# Mutating a nanobody against a DUF1493 family protein

The starting design is a nanobody (VHH) modelled against the strands of its target, a DUF1493 family protein from Nevskiaceae. All structures and binding outcomes here are computed, not measured.

Target: MLKELKDSALSLAFKAFLNEKFKDYGEVLDCEFDTTANRLSLHALLRGESAPVSAAVERYKIKRDVAGAYIVLHELSSSREWLTRLLNALFAGKRYAVPAAVGALL

Starting design: DVQLVESGGGVVQPGGSLRLSCVASGYATSSGRMGWYRQAPGKEREKVAHIFGDGFTVYADSAKGRFTISRDESKNTVYLQMNSLRPEDTAAYYCRAKPLYQILPYWGQGTLVTVSS

In silico complex, binder last:
Amino acid sequence: MLKELKDSALSLAFKAFLNEKFKDYGEVLDCEFDTTANRLSLHALLRGESAPVSAAVERYKIKRDVAGAYIVLHELSSSREWLTRLLNALFAGKRYAVPAAVGALL
Amino acid sequence: DVQLVESGGGVVQPGGSLRLSCVASGYATSSGRMGWYRQAPGKEREKVAHIFGDGFTVYADSAKGRFTISRDESKNTVYLQMNSLRPEDTAAYYCRAKPLYQILPYWGQGTLVTVSS
Repeated sequence: MLKELKDSALSLAFKAFLNEKFKDYGEVLDCEFDTTANRLSLHALLRGESAPVSAAVERYKIKRDVAGAYIVLHELSSSREWLTRLLNALFAGKRYAVPAAVGALL
Repeated sequence: DVQLVESGGGVVQPGGSLRLSCVASGYATSSGRMGWYRQAPGKEREKVAHIFGDGFTVYADSAKGRFTISRDESKNTVYLQMNSLRPEDTAAYYCRAKPLYQILPYWGQGTLVTVSS
């Protein structure tokens, strides 16, 4: 119950962040964190496409230092093979600073 | 009015199989997320498997290779095929529906799975 509330709040904050940062490429329609399993998933409608795609981070890690919190994405997947390859090429293994609102919930 | 009705739980020996069913009404199972969760006594409820609107599936590590989530759109039903069952799979299993436009999900009543010799 408390986990579901935290995961819902985190999901809303991250959805808003992604939609602001990536608005020129499409819209995230929903986003869900599972902070017990360190996974997240989403539906997105990419610009120029007629139907949403599904994608997931199969595993992430959170690292913290005095400057803040960072997310490392280990393995990404999606409903399309080319997108899975692209997501892993762009994001897998890299460290990203998370926004303060997201970091506070992680 | 969304309703989710689970069935197919029971008692089974280790190594056995069960298929859980979740019949949805008031919600098309392809219009958002559908999933199975489980809660063992004294533990938090945990994700087992999700199926997305486009058929994409995601599994918990404990379920990979043993469990399969699927959907039959003609019956508006989502299934969980559980093979190679182990005592640690003993739990109440819940169906969950999450529409894209809503913050909160809908839950079924649960179906009990007991794996014991």

Numbering is sequential along each chain and follows no antibody scheme. The binder's CDR1 and CDR3 form salt bridges with target Asp30 and Glu32. Its CDR2 lies across target Ser41, His43, Ser54 to Ala56 and Ser77 to Ser79, while framework Asp61 pairs with target Arg39. Each design modifies the best design so far and is compared with it.

## 1. Phe52Val + Phe56Tyr + Leu100Met

Binder Phe52 packs against target Ser41, His43 and Ser54. Binder Phe56 covers target Ser54 to Ala56 and Ser77 to Ser79, and binder Leu100 contacts target Asp30 and His43. Together, the mutations are expected to weaken binding greatly. No reliable pose emerges, and their individual effects cannot be separated.

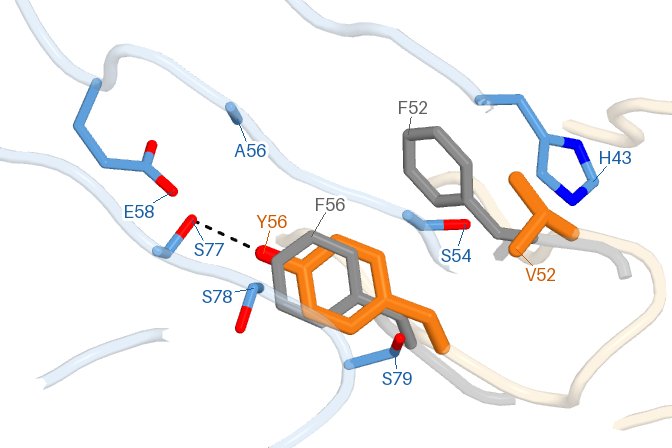
Phe56Tyr and Phe52Val near target His43, Ser54 and Ser77 to Ser79, with old side chains gray, new ones orange and target residues blue. In every panel, a dashed line is a polar contact in that particular model; the text follows the consensus of the predictions, so the two can differ.

## 2. Asp54Gly

In CDR2, Asp54 hydrogen-bonds to target Ser54, including its backbone, and Ser79. Asp54Gly probably leaves the binder holding the target far less tightly, according to the prediction. The complex cannot be modelled with confidence, plausibly because glycine has no side chain to accept those bonds.

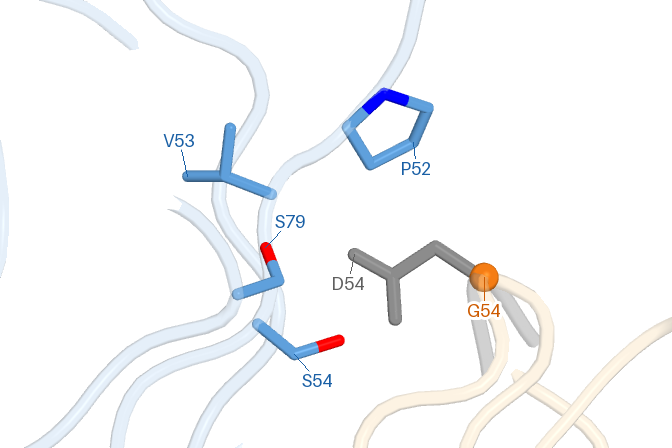
Asp54Gly laid onto the earlier pose, beside target Ser54 and Ser79.

## 3. Arg33Phe

In CDR1, Arg33 forms salt bridges with target Asp30 and Glu32 and hydrogen-bonds to target Ser41. The computed verdict on Arg33Phe is much weaker binding. No dependable pose is found, likely because an uncharged ring can neither pair with the acids nor donate hydrogen bonds.

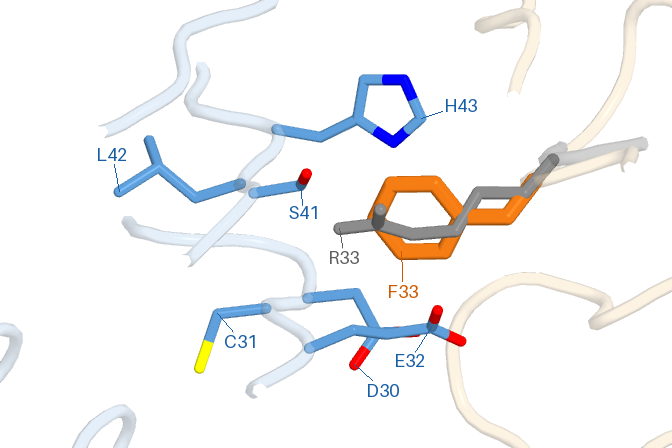
Arg33Phe with target Asp30, Glu32 and Ser41.

## 4. Lys98Arg

In CDR3, Lys98 only grazes target Glu32. The Lys98Arg variant is predicted to be a worse binder than the starting design. Arginine gains a salt bridge with target Asp30, but binder Arg33 stops packing against target Ser41. The bulkier charged group may disturb Arg33, which uses the same acid.

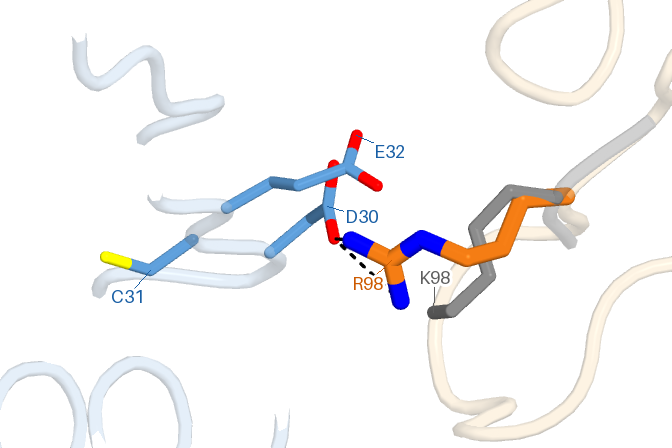
Lys98Arg with target Asp30 and Glu32.

## 5. Phe52Tyr + Asp54Pro + Val58Ala

Binder Phe52 rests on target Ser41, His43 and Ser54, binder Asp54 bonds to target Ser54 and Ser79, and binder Val58 brushes target Arg39, Ala56 and Glu58. The binder bearing these mutations is modelled as sticking far less well. Its placement is uncertain. Losing the aspartate could suffice, as design 2 suggests, but the other mutations may contribute.

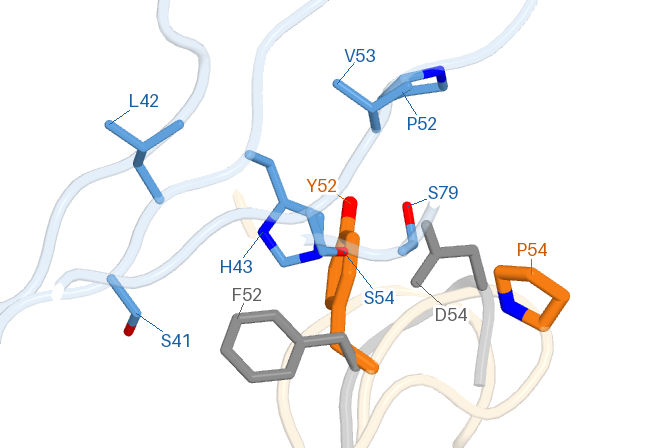
Phe52Tyr and Asp54Pro laid onto the earlier pose, near target Ser41, His43, Ser54 and Ser79.

## 6. Arg96Gly

At the base of CDR3, Arg96 forms a salt bridge with target Glu32. With Arg96Gly, the predicted interaction suffers severely. No trustworthy pose remains. Glycine removes a charge facing the acid and may also loosen the loop.

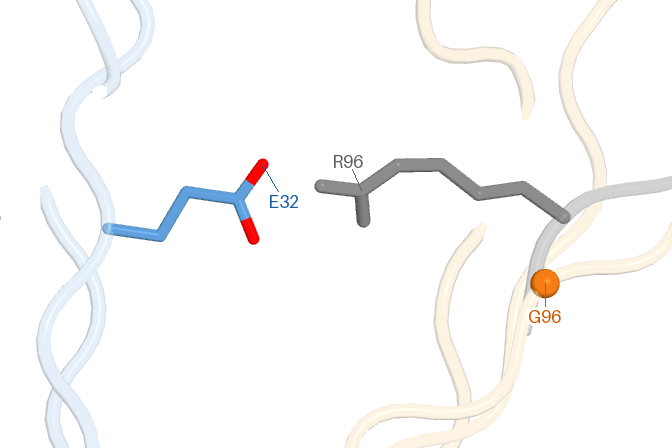
Arg96Gly with target Glu32.

## 7. Gln102Ser

In CDR3, Gln102 makes no lasting contact with the target. Gln102Ser is expected to leave binding about as it is. Serine also stays clear, which likely explains the tolerance, although binder Leu100 gains contact with target Leu29. The mutation is not kept.

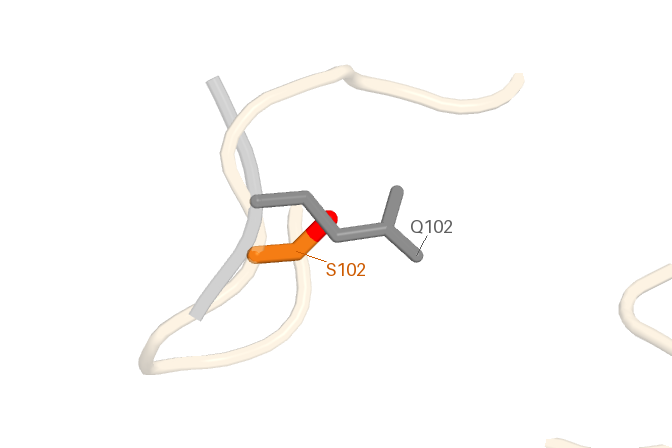
Gln102Ser, with no target residue close enough to draw.

## 8. Asp54Tyr

Binder Asp54 supplies the hydrogen bonds to target Ser54 and Ser79. Asp54Tyr probably leaves the binder far less tightly bound in the model. No convincing pose results. Since both glycine and tyrosine fare badly, the site appears to favor a compact hydrogen-bond acceptor.

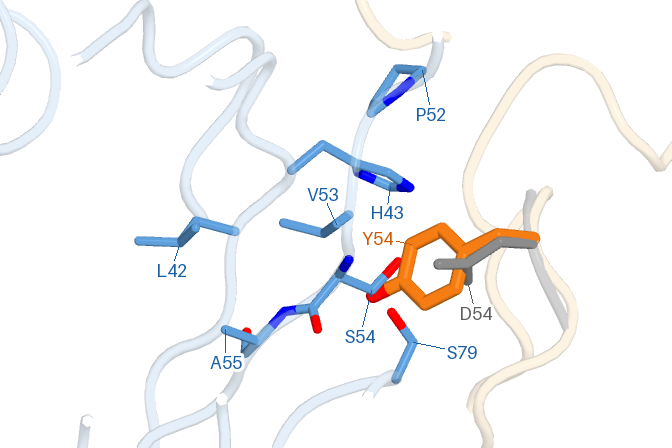
Asp54Tyr laid onto the earlier pose, near target His43, Ser54 and Ser79.

## 9. Tyr101Arg

In CDR3, Tyr101 has no consistent target contact. The computed call for Tyr101Arg is improved binding. Arg101 forms a salt bridge with target Glu27 and a backbone-to-backbone hydrogen bond with target Leu29, while the backbone of binder Gly53 bonds to target His43. Reaching a previously unpaired acid probably anchors the loop. This becomes the best design so far.

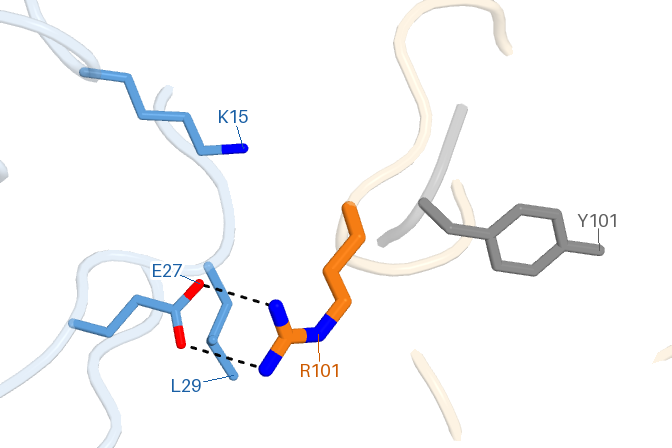
Tyr101Arg with target Lys15, Glu27 and Leu29.

## 10. Leu100Tyr

Binder Leu100 now packs against target Leu29, Asp30 and His43. The Leu100Tyr variant is predicted to be about as good a binder as the best design so far. Tyrosine retains those contacts and hydrogen-bonds to His43. Binder Lys47 and His50 engage target Glu32, but binder Arg33 and Gly53 lose hydrogen bonds, so gains and losses may cancel. Leucine stays.

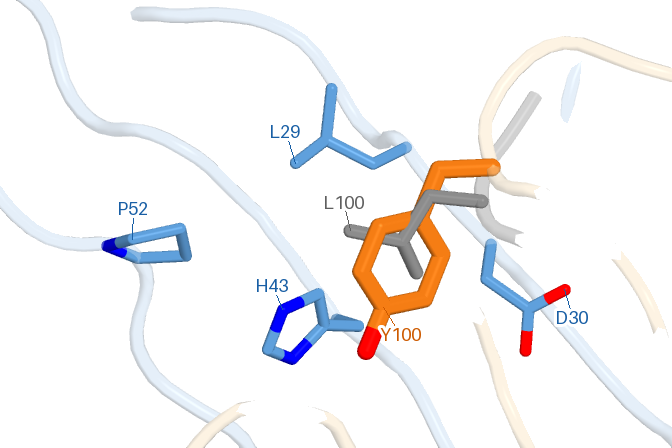
Leu100Tyr with target Leu29, Asp30 and His43.

## 11. Gly53Pro

In CDR2, Gly53 hydrogen-bonds through its backbone to target His43. The binder bearing Gly53Pro is predicted to stick better. Proline packs against His43 instead and may stiffen the loop. Framework Lys47 gains a salt bridge with target Glu32 and a bond to the backbone of target Phe33, while binder Arg96 loses its Glu32 bridge and binder Arg33 loses a bond to target Ser41. The mutation is carried forward.

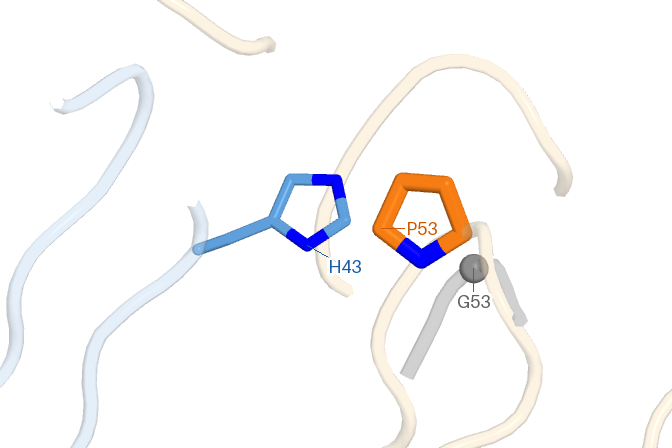
Gly53Pro with target His43.

## 12. Phe52Leu + Tyr59Gly + Lys98Asn

At this stage, binder Phe52 contacts target Asp30, Ser41 to His43 and Ser54. The backbone of binder Tyr59 bonds to target Arg39, and binder Lys98 pairs with target Asp30. With all three mutations, the modelled interaction benefits.

The new residues touch the target only lightly. Binder Arg33 gains packing on target Asp30 and hydrogen bonds to target Ser41. Target Arg39 loses both its bridge to binder Asp61 and its unfavorable proximity to binder Lys64. A better-seated Arg33 may help, but no single mutation can be credited. All three are kept.

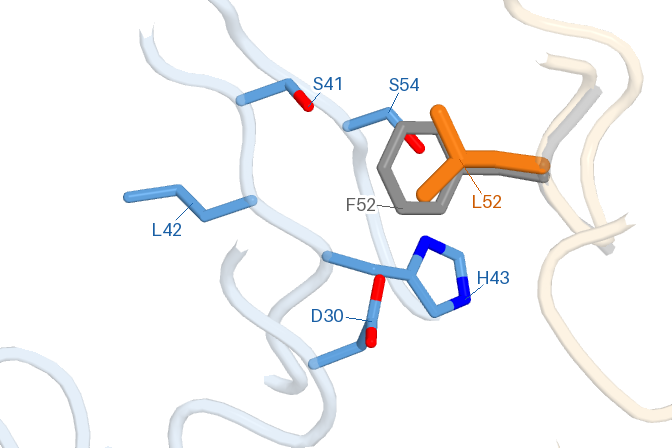
Phe52Leu with target Asp30, Ser41, His43 and Ser54.

## 13. Arg96His

In the best design so far, binder Arg96 again pairs with target Glu32. Arg96His is expected to weaken binding. Histidine makes no stable contact, binder Arg33 loses its bonds to target Ser41, and binder Lys47 loses a salt bridge with target Asp7. As with glycine, the likely cause is the absence of a long, positive side chain. Arginine stays.

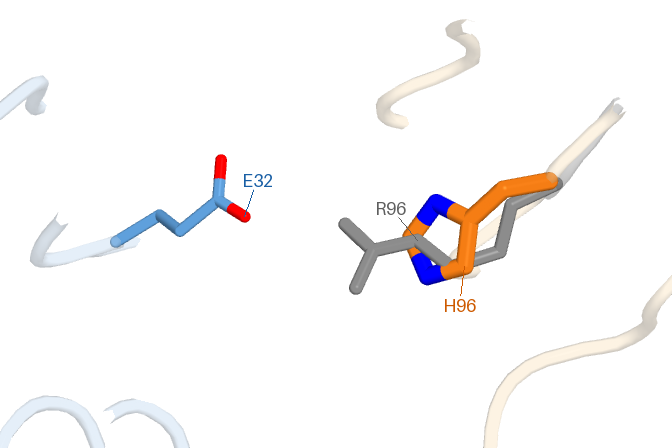
Arg96His with target Glu32.

## 14. Phe56Trp

Binder Phe56 lies on target Ser54 to Ala56 and Ser77 to Ser79. Phe56Trp probably leaves the binder much less tightly attached, as modelled. Tryptophan covers the same residues, binder Gly59 and Asp61 gain bonds to target Arg39, and binder Val58 stops packing on target Ser41. These contacts do not explain so large a drop, though the bigger ring may fit poorly. Phenylalanine stays.

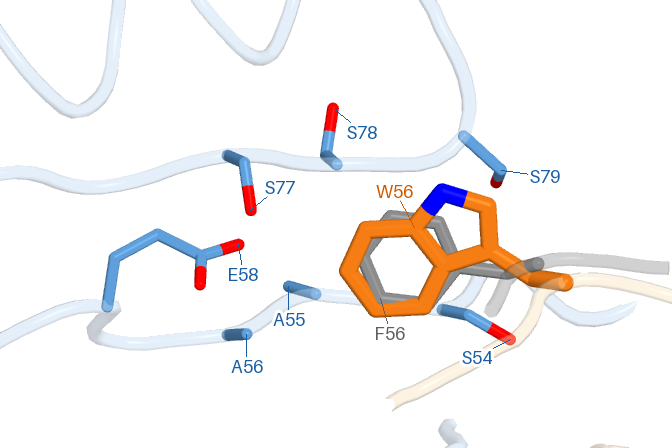
Phe56Trp with target Ser54 to Ala56 and Ser77 to Ser79.

## 15. Asp54Tyr + Phe56Leu + Arg101Ala

Binder Asp54 bonds to target Ser54 and Ser79 and packs on target His43, beside the patch that binder Phe56 covers. Binder Arg101 holds target Glu27 and Leu29. The computed verdict on the combination is greatly weakened binding. No credible pose is obtained. Asp54Tyr alone has that effect in design 8, so the cost of the other mutations is unknown. None is kept.

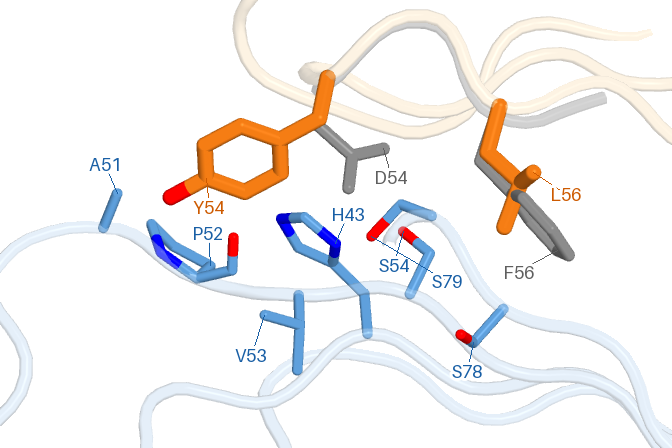
Phe56Leu and Asp54Tyr laid onto the earlier pose, near target His43, Ser54, Ser78 and Ser79.

## 16. Asn98Lys

Binder Asn98 makes only slight contact with target Asp30. The Asn98Lys variant is predicted to be a better binder than the best design so far. The restored lysine bridges target Asp30 and Glu32, apparently outweighing the loss of a hydrogen bond from binder Tyr37 and packing by binder Lys47, both at Glu32. This suggests that design 12 owes its gain to one or both of its other mutations. Lysine is kept.

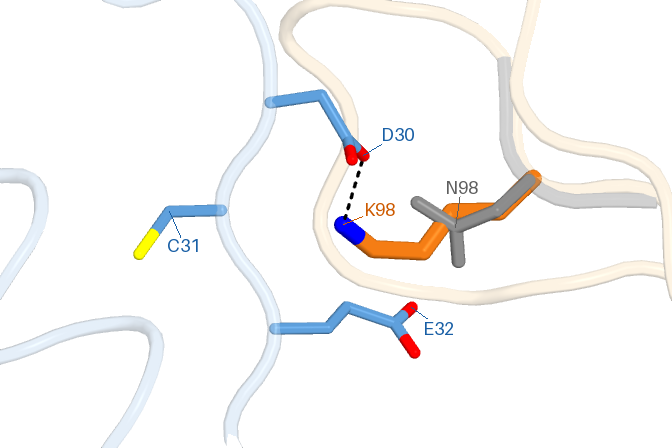
Asn98Lys with target Asp30 and Glu32.

## The best design and what the target favors

Design 16 is the best overall, carrying Phe52Leu + Gly53Pro + Tyr59Gly + Tyr101Arg. It has a confidently modelled interface and is predicted to bind far better than the starting design.

Final design: DVQLVESGGGVVQPGGSLRLSCVASGYATSSGRMGWYRQAPGKEREKVAHILPDGFTVGADSAKGRFTISRDESKNTVYLQMNSLRPEDTAAYYCRAKPLRQILPYWGQGTLVTVSS

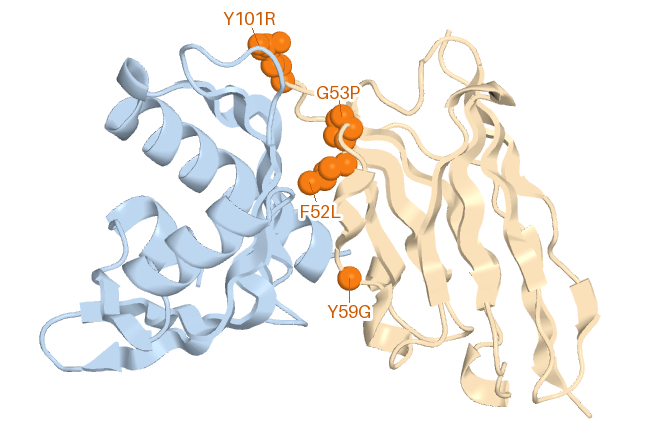
The whole final complex, with the target pale blue, the binder pale orange and side chains that differ from the start as orange spheres.

The predictions favor long, positive side chains facing the target's acids. Binder Arg33, Arg96 and Lys98 surround target Asp30 and Glu32, and binder Arg101 reaches target Glu27. Framework Arg45 and Lys47 add salt bridges to target Glu4 and Asp7, though neither position is varied.

In CDR2, the predictions favor a compact acceptor, Asp54, for target Ser54 and Ser79, proline at 53 against target His43, and Phe56 over the neighboring serine and alanine patch. Leu52 and Gly59 are supported only jointly. Binder position 100 accepts leucine or tyrosine, and 102 accepts glutamine or serine.

The predictions argue against removing the charge at binder positions 33 or 96, replacing Asp54, or enlarging Phe56 to tryptophan. At 98 they favor lysine over arginine or asparagine, so a new salt bridge is not enough to justify a mutation.